# Side-chain replacements in a minibinder against a DUF305 protein

The target was a DUF305 domain-containing protein from Hyphomicrobiales, possibly a single domain of it: MTMDHGAMAPAATARTPADKAFAASNEEMMKGMEVKPSGDPDRDFVAMMLPHHRGAVEMAKVELQYGKDPELRKLAADIVKAQAVEIAQMQAWQGKRGK

The starting design was a 94-residue minibinder: NVEIDRIRRQMLEAADRMQADQAERQYYANQLRAAREAGDEAGIRRAERELRRVKRRLRRHIRRFSRLQDRLERADERARLFPEEDARRNAALQ

Here is the predicted structure of the unmutated complex.
Amino acid sequence: MTMDHGAMAPAATARTPADKAFAASNEEMMKGMEVKPSGDPDRDFVAMMLPHHRGAVEMAKVELQYGKDPELRKLAADIVKAQAVEIAQMQAWQGKRGK
Amino acid sequence: NVEIDRIRRQMLEAADRMQADQAERQYYANQLRAAREAGDEAGIRRAERELRRVKRRLRRHIRRFSRLQDRLERADERARLFPEEDARRNAALQ
Repeated sequence: MTMDHGAMAPAATARTPADKAFAASNEEMMKGMEVKPSGDPDRDFVAMMLPHHRGAVEMAKVELQYGKDPELRKLAADIVKAQAVEIAQMQAWQGKRGK
Repeated sequence: NVEIDRIRRQMLEAADRMQADQAERQYYANQLRAAREAGDEAGIRRAERELRRVKRRLRRHIRRFSRLQDRLERADERARLFPEEDARRNAALQ
């Protein structure tokens, strides 16, 4: 084993603005997905999927802002639109419930 | 590329408006659920009206985002296929 205590590699993380933005979106998504079980899998699915989809939109926005590849920029834009539809569907479901 | 960067900023602004609409929808969805649980008929009707209003506004913001996406795709294609013309267009936008 060759561990170097005096020159531990810096974390290979958030070095650029894009790195920081991806890390922030992931952290917020994971915090929102920490859902306490309600005993109702439909409620839990929506409670977890809403923050997941919002995190996906935030990651897509990072690609739109910092990305260099036109194919990935198109994919990111498509994700923003698709996720907006799915978020709306889940929110509508939440509003219909009378329990 | 100035043109592409401007379109990307406009798309980010449109996405922000869509997200604000989604947050407002969340608020009224929660209010609708609570009104139904309480049997609050006036609250139900109010929440449903607000949800319809947000739905129409979100649709308009999605359409703007889609038009900006079309513009971005054309600008990306121009930059790839016609680099001299693309360079002149971007210089003129400074």

The site was a mostly helical face of the target, where Val57, Leu64, Ala77, Val80, Ala84 and Ile87 lay among charged and polar residues such as Arg54, Glu58, Lys61, Lys81 and Gln91. Binder helix 1 ran along it, contributing residues from Arg8 to Arg36, and helix 2 added Phe65 through Asp76. All structures and binding changes here were computational predictions, unconfirmed by experiment. Each candidate was compared with its parent, the best design up to that point.

## The middle of helix 1 and its neighbors

The first candidate, Met18→Ile/Gln19→Tyr, ranked far worse than the starting design. On helix 1, Gln19 had hydrogen-bonded to target Glu58 and Lys61. Tyrosine gave up both partners, lying instead against target Val57, Ala84 and Ile87 and bonding to the backbone of Val80 and Ala84. Ile18 lost methionine's contact with target Val80 and only grazed Ala84. Contacts farther along the helix shifted too, so the ring may have disturbed the fit, though either replacement could have been responsible.

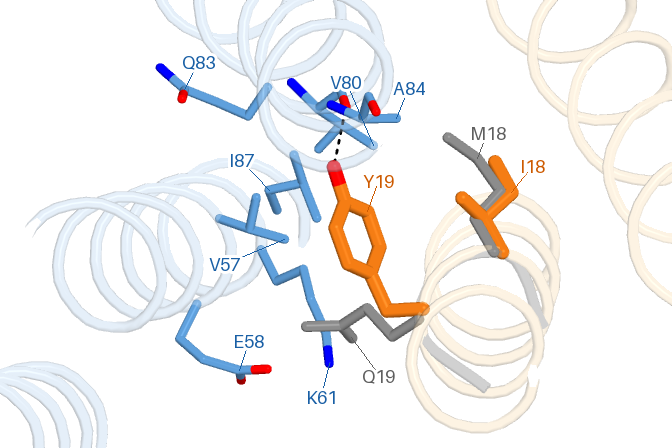
Gln19→Tyr and Met18→Ile near target Glu58, Lys61, Val80 and Ala84, with old side chains gray, new ones orange and target residues blue. In every panel, a dashed line is a polar contact in that particular model; a bond that most other predictions lack is treated as absent in the text.

Gln22→Leu/Phe65→Leu ranked lower than the parent. Leu22 kept glutamine's contact with target Ile87 and added Ala84 and Ala88. On helix 2, Leu65 still reached target Val80 and Lys81, but not Leu64 or Ala77, which the larger ring had covered. Nonpolar contact thus grew in one place and shrank in another, and the two effects could not be separated.

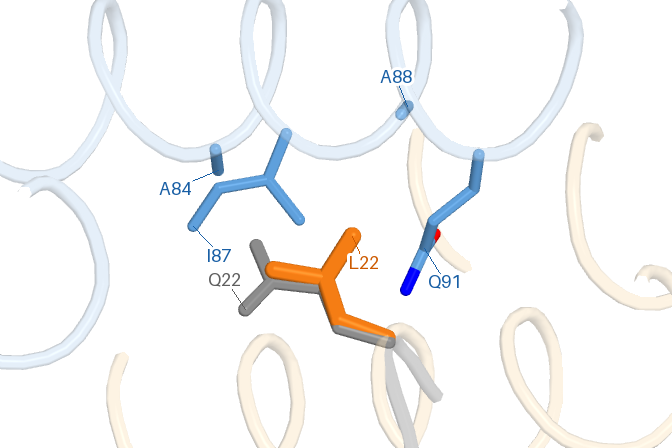
Gln22→Leu beside target Ala84, Ile87, Ala88 and Gln91.

Leu12→Tyr was computed to be unfavorable. Both side chains rested against target Lys61 and Gln65 from the early part of helix 1, so the contacts did not explain the result. Possibly the larger, more rigid tyrosine fitted less comfortably, with no partner for its hydroxyl.

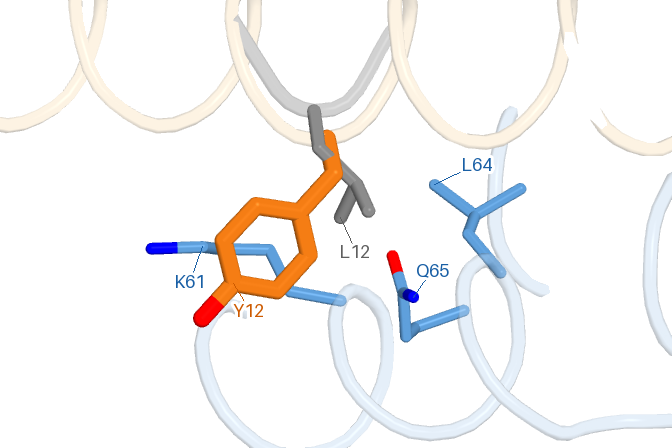
Leu12→Tyr with target Lys61, Leu64 and Gln65.

Ala23→Asp/Ala29→Asn ranked better and became the new parent. Ala23 had made no lasting contact, whereas aspartate formed a salt bridge with target Arg54. Farther along helix 1, Asn29 exchanged alanine's packing against target Gln91 for a hydrogen bond to its backbone. Either polar interaction could have outweighed the packing lost at binder Met18, Gln19 and Arg25.

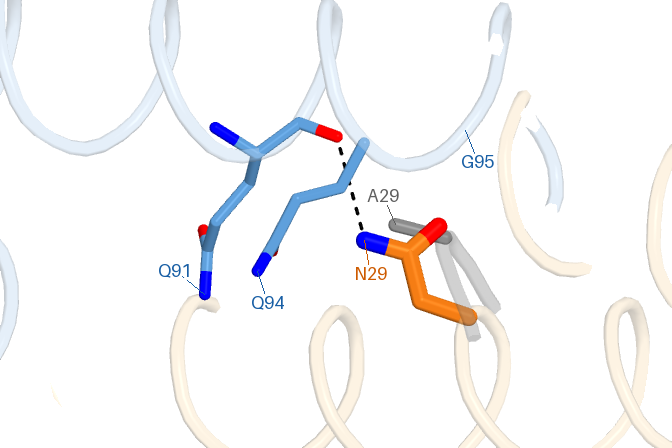
Ala29→Asn near target Gln91, Gln94 and Gly95.

On this parent, Gln22→Leu alone left the ranking about the same and was not kept. Leucine again added target Ala84 and Ala88 to the Ile87 contact, and its backbone still bonded to Gln91. Binder Arg25 also picked up target Ala88. Covering small nonpolar residues might have been expected to help, but the extra contact brought no predicted benefit.

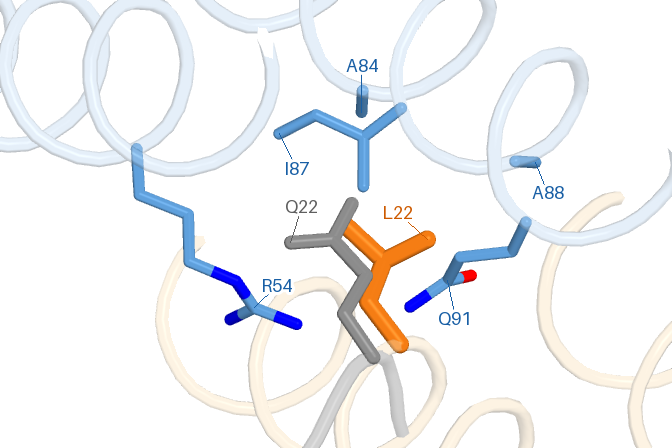
Gln22→Leu among target Arg54, Ala84, Ile87, Ala88 and Gln91.

Gln19→Leu also ranked level with the parent. The hydrogen bonds to target Glu58 and Lys61 gave way to packing against Arg54, Val57 and Lys61. Arginine and lysine have long hydrocarbon stems that can support a leucine, and this packing may have compensated for the missing bonds. Gln19 stayed.

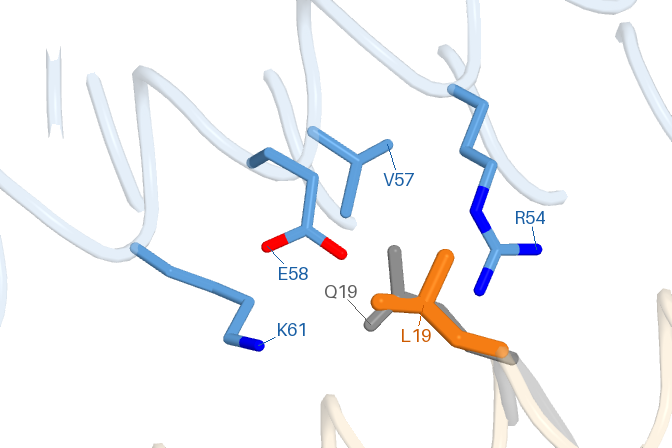
Gln19→Leu with target Arg54, Val57, Glu58 and Lys61.

Gln19→Glu/Phe65→Leu was computed to be roughly neutral and was set aside. Glu19 formed salt bridges with target Arg54 and Lys61, but also put a negative charge near Glu58, previously a hydrogen-bond partner. Leu65 again fell short of target Leu64 and Ala77. Gains and losses may have canceled, or each replacement may have mattered little.

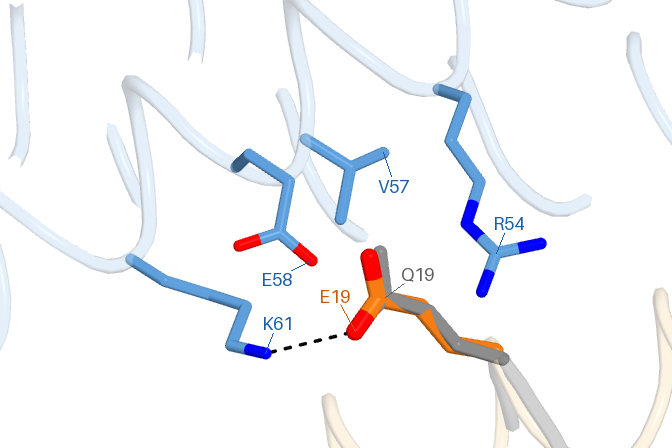
Gln19→Glu with target Arg54, Val57, Glu58 and Lys61.

## Helix 1 across target Arg54, Val80 and Gln91

Asp23→Gln ranked worse. The salt bridge with target Arg54 disappeared, and glutamine found no stable contact in its place, despite being longer and able to hydrogen-bond. This suggested that polarity alone was insufficient and that the negative charge mattered.

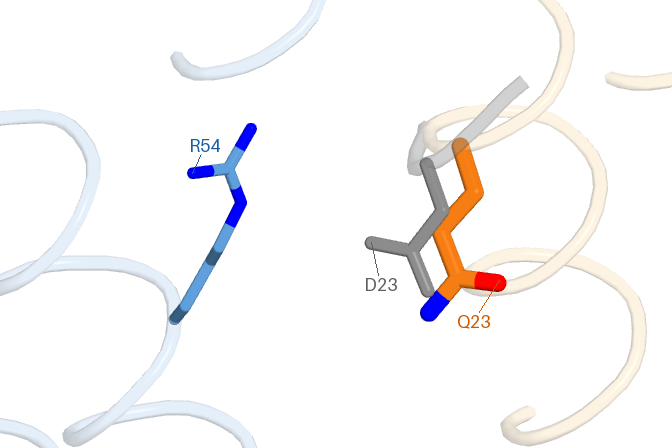
Asp23→Gln opposite target Arg54.

The Met18→Ala/Arg25→Gln candidate also ranked lower. In this parent Met18 only brushed target Val80 and Ala84, and alanine lost even that. Gln25 hydrogen-bonded to target Gln91, where arginine had packed against it. Shortening two long side chains may have left the interface less well covered, but the cost could not be assigned to either.

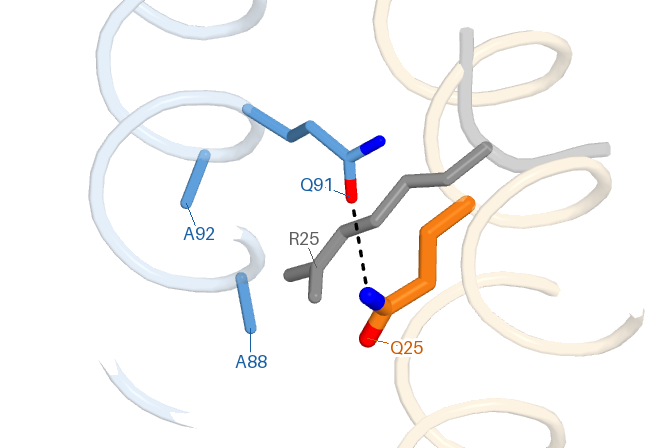
Arg25→Gln near target Ala88, Gln91 and Ala92.

Ala15→Val was computed to be favorable and was carried forward. Alanine had touched only target Lys61, while valine also reached Val80. Nearby, binder Met18 settled back against target Val80, and Gln19 gained packing on Arg54. Valine's branched side chain probably filled a gap between the lysine stem and the nonpolar surface, enough to offset its weaker preference for helices.

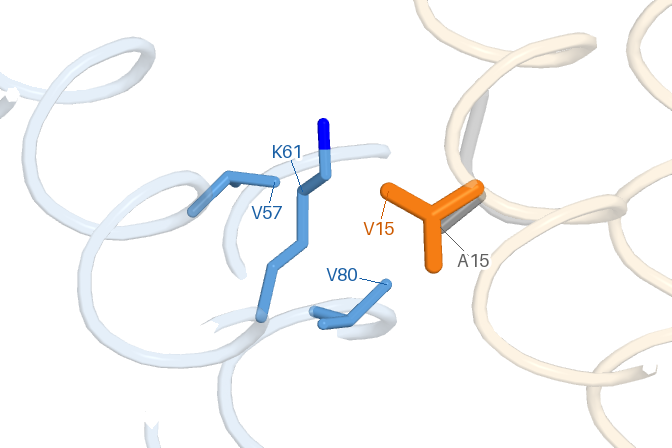
Ala15→Val with target Val57, Lys61 and Val80.

Reverting Asp23→Ala in this new parent ranked worse. The salt bridge to target Arg54 went, as did Gln19's packing on that arginine and binder Gln26's hydrogen bonds to target Gln91 and Gln94. Because Asn29 stayed in place, this showed that Asp23 made a predicted contribution of its own.

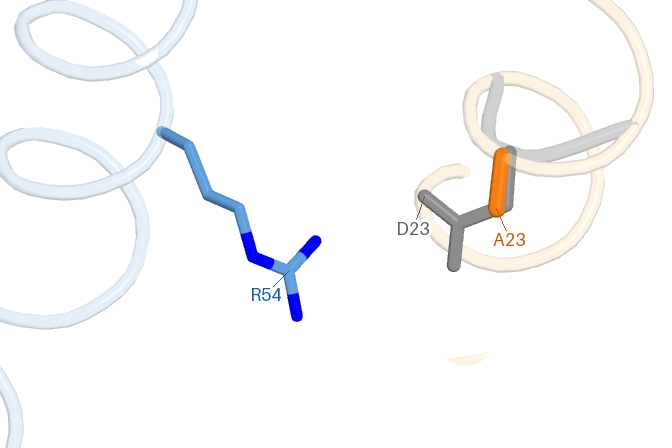
Asp23→Ala opposite target Arg54.

Gln19→Glu/Arg36→Tyr ranked about even with the parent and was not adopted. Glu19 again paired with target Lys61 at the price of sitting near Glu58. At the far end of helix 1, Arg36 had bonded to the backbone of target Gly95 and lain against the like-charged Arg97, whereas tyrosine made no persistent contact. Each position traded an attraction against a repulsion, which might explain the flat result.

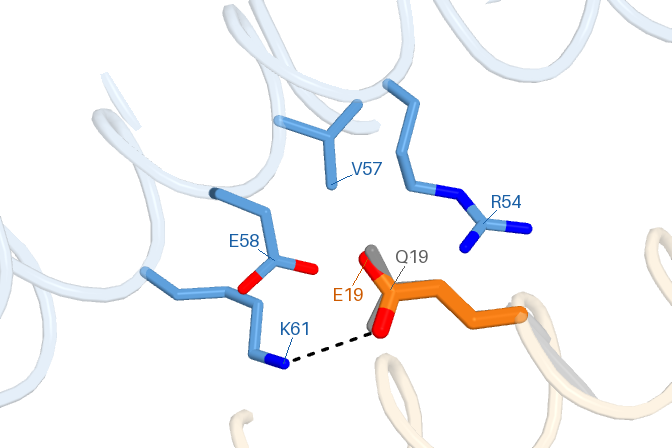
Gln19→Glu among target Arg54, Val57, Glu58 and Lys61.

Gln22→Leu, now with Val15 present, ranked below the parent. Leucine covered target Ala84, Ile87 and Ala88 as before, and binder Arg25 gained hydrogen bonds. However, Gln19 slipped off target Arg54 and Gln26 lost its bond to Gln94. The cost of leucine apparently depended on its surroundings, and the contacts gave no clear cause.

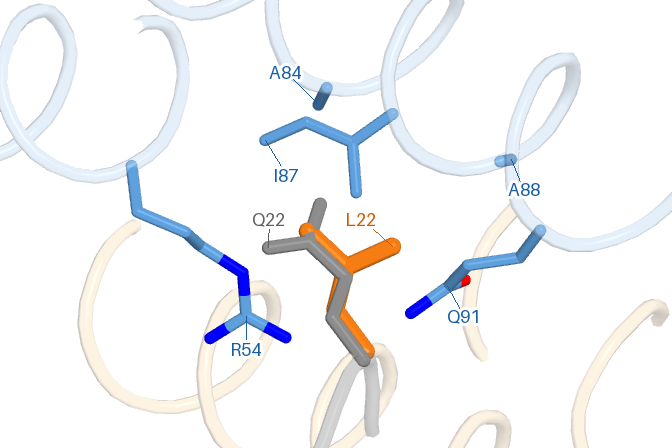
Gln22→Leu with target Arg54, Ala84, Ile87, Ala88 and Gln91.

Gln19→Gly was computed to be unfavorable. Without a side chain, the position lost its hydrogen bonds to target Glu58 and Lys61 and scarcely reached Arg54. Binder Gln26 also lost its bonds to target Gln91 and Gln94. Since leucine had been tolerated here, the likelier problems were the empty space and glycine's tendency to loosen a helix.

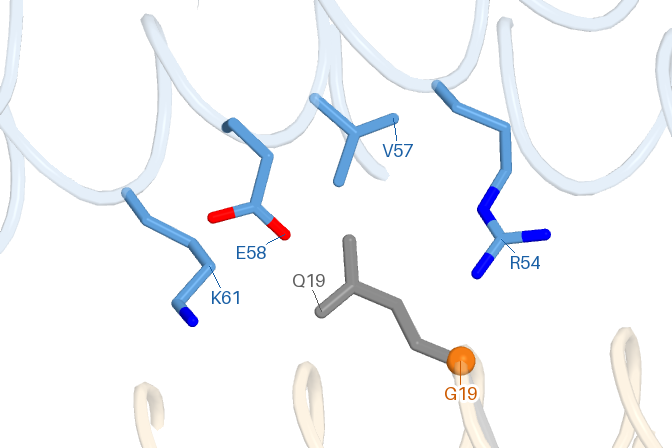
Gln19→Gly with target Arg54, Val57, Glu58 and Lys61.

## The far half of helix 1, its center and helix 2

Leu32→Phe made no appreciable difference to the ranking, and leucine was retained. It had rested on target Gly95, which the ring only skimmed, and binder Arg36 lost its hydrogen bond to that glycine's backbone. This edge of the site seemed to offer no pocket for a larger nonpolar group.

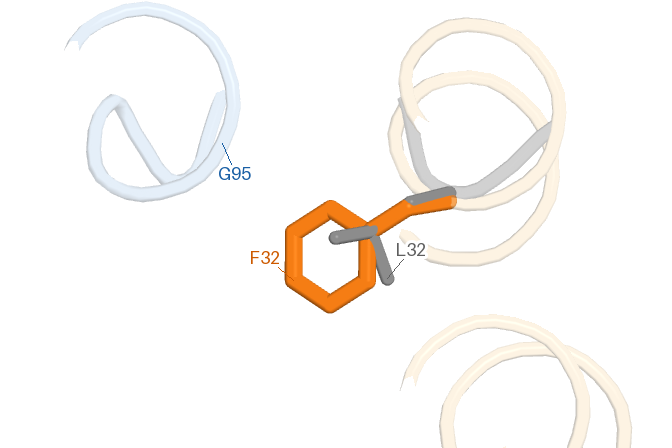
Leu32→Phe next to target Gly95.

Gln19→Glu/Gln22→Leu ranked worse. Glu19 bridged to target Lys61 and touched Val57, but left Arg54 and remained close to Glu58. Leu22 made its usual contacts with target Ala84, Ile87 and Ala88. Leucine alone had already ranked lower on this parent, so it plausibly contributed, and the added charge did not rescue it.

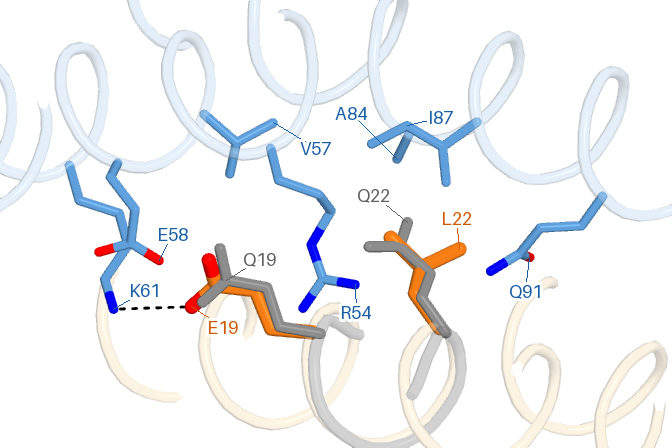
Gln19→Glu and Gln22→Leu near target Arg54, Glu58, Lys61, Ala84 and Ile87.

On helix 2, Phe65→Ser ranked lower. The ring had spanned target Leu64, Ala77, Val80 and Lys81, and the small, polar serine held none of them. Binder Met18 also lost target Val80, and Gln69 lost its hydrogen bond to Lys81. The patch appeared to need nonpolar bulk, which leucine had partly supplied in earlier candidates.

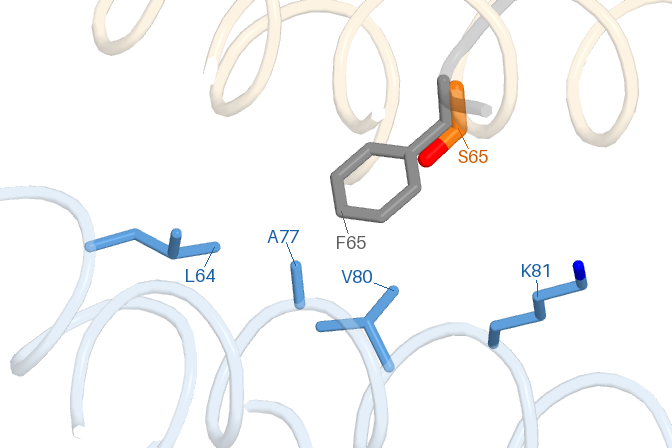
Phe65→Ser facing target Leu64, Ala77, Val80 and Lys81.

Asp23→Leu was computed to be unfavorable. Leucine made no lasting contact in place of the salt bridge to target Arg54, and binder Gln19 and Gln26 lost the same contacts as with alanine. Polar, small and hydrophobic substitutes had now all ranked below aspartate, pointing to charge as the useful property.

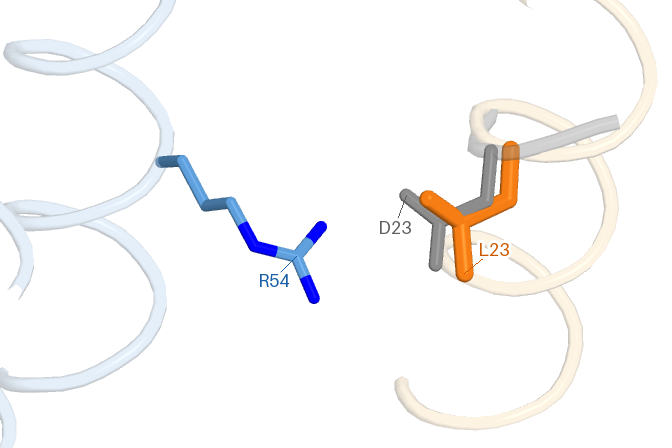
Asp23→Leu opposite target Arg54.

Asn29→Thr ranked higher and replaced the parent. Asparagine's hydrogen bond to the backbone of target Gln91 gave way to threonine packing against Gln94, while binder Arg33 came near the like-charged target Arg43. The contacts alone did not account for the gain. Perhaps the compact, methyl-bearing side chain fitted better, or the old bond had been worth little in competition with water.

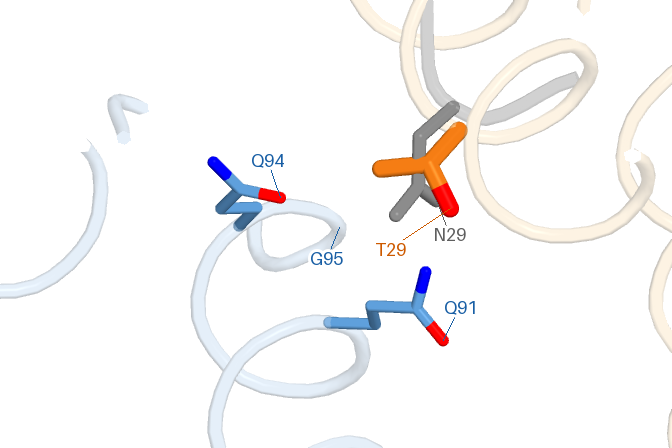
Asn29→Thr near target Gln91, Gln94 and Gly95.

## The whole interface

That last candidate was the best overall. It carried Ala15→Val, Ala23→Asp and Ala29→Thr, ranked far better than the starting design, and had a confidently predicted interface.

Its sequence was: NVEIDRIRRQMLEAVDRMQADQDERQYYTNQLRAAREAGDEAGIRRAERELRRVKRRLRRHIRRFSRLQDRLERADERARLFPEEDARRNAALQ

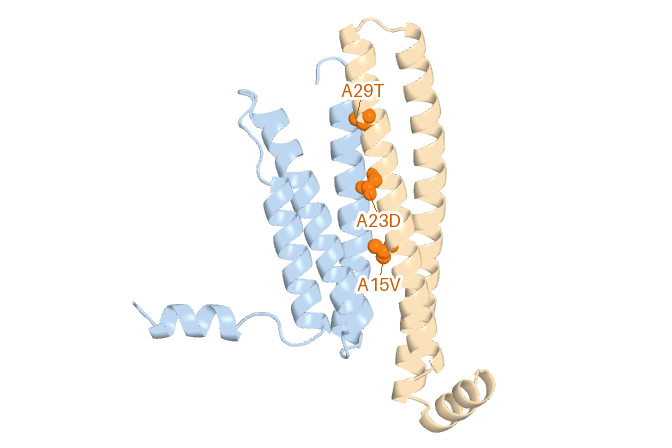
The final complex, with the target pale blue, the binder pale orange and side chains that differ from the start as orange spheres.

The predictions favored a binder that combined nonpolar cover around target Val80 with partners for the surrounding charges. On the binder, that meant valine at 15 between target Lys61 and Val80, a bulky hydrophobe such as phenylalanine at 65, and a negative charge at 23 facing target Arg54. Threonine was preferred to asparagine at 29, beside target Gln94. Position 19 favored a medium-sized side chain, with leucine and glutamate showing no advantage over glutamine.

Several other binder residues held contacts but were never varied, so their importance was untested. Arg8 bonded to the target backbone around Leu64 to Gly67, Gln26 to target Gln91 and Gln94, and Gln69 to target Asp78 and Lys81. Asp16 and Asp76 formed salt bridges with target Lys61 and Arg73, respectively.

The predictions argued against neutralizing Asp23, stripping the side chain at 19 or 65, and placing tyrosine at 12. They also disfavored the Ile18/Tyr19 and Ala18/Gln25 pairs. Extra hydrophobic contact was not enough in itself: leucine at 22 consistently touched more of the target, yet no candidate carrying it ranked above its parent.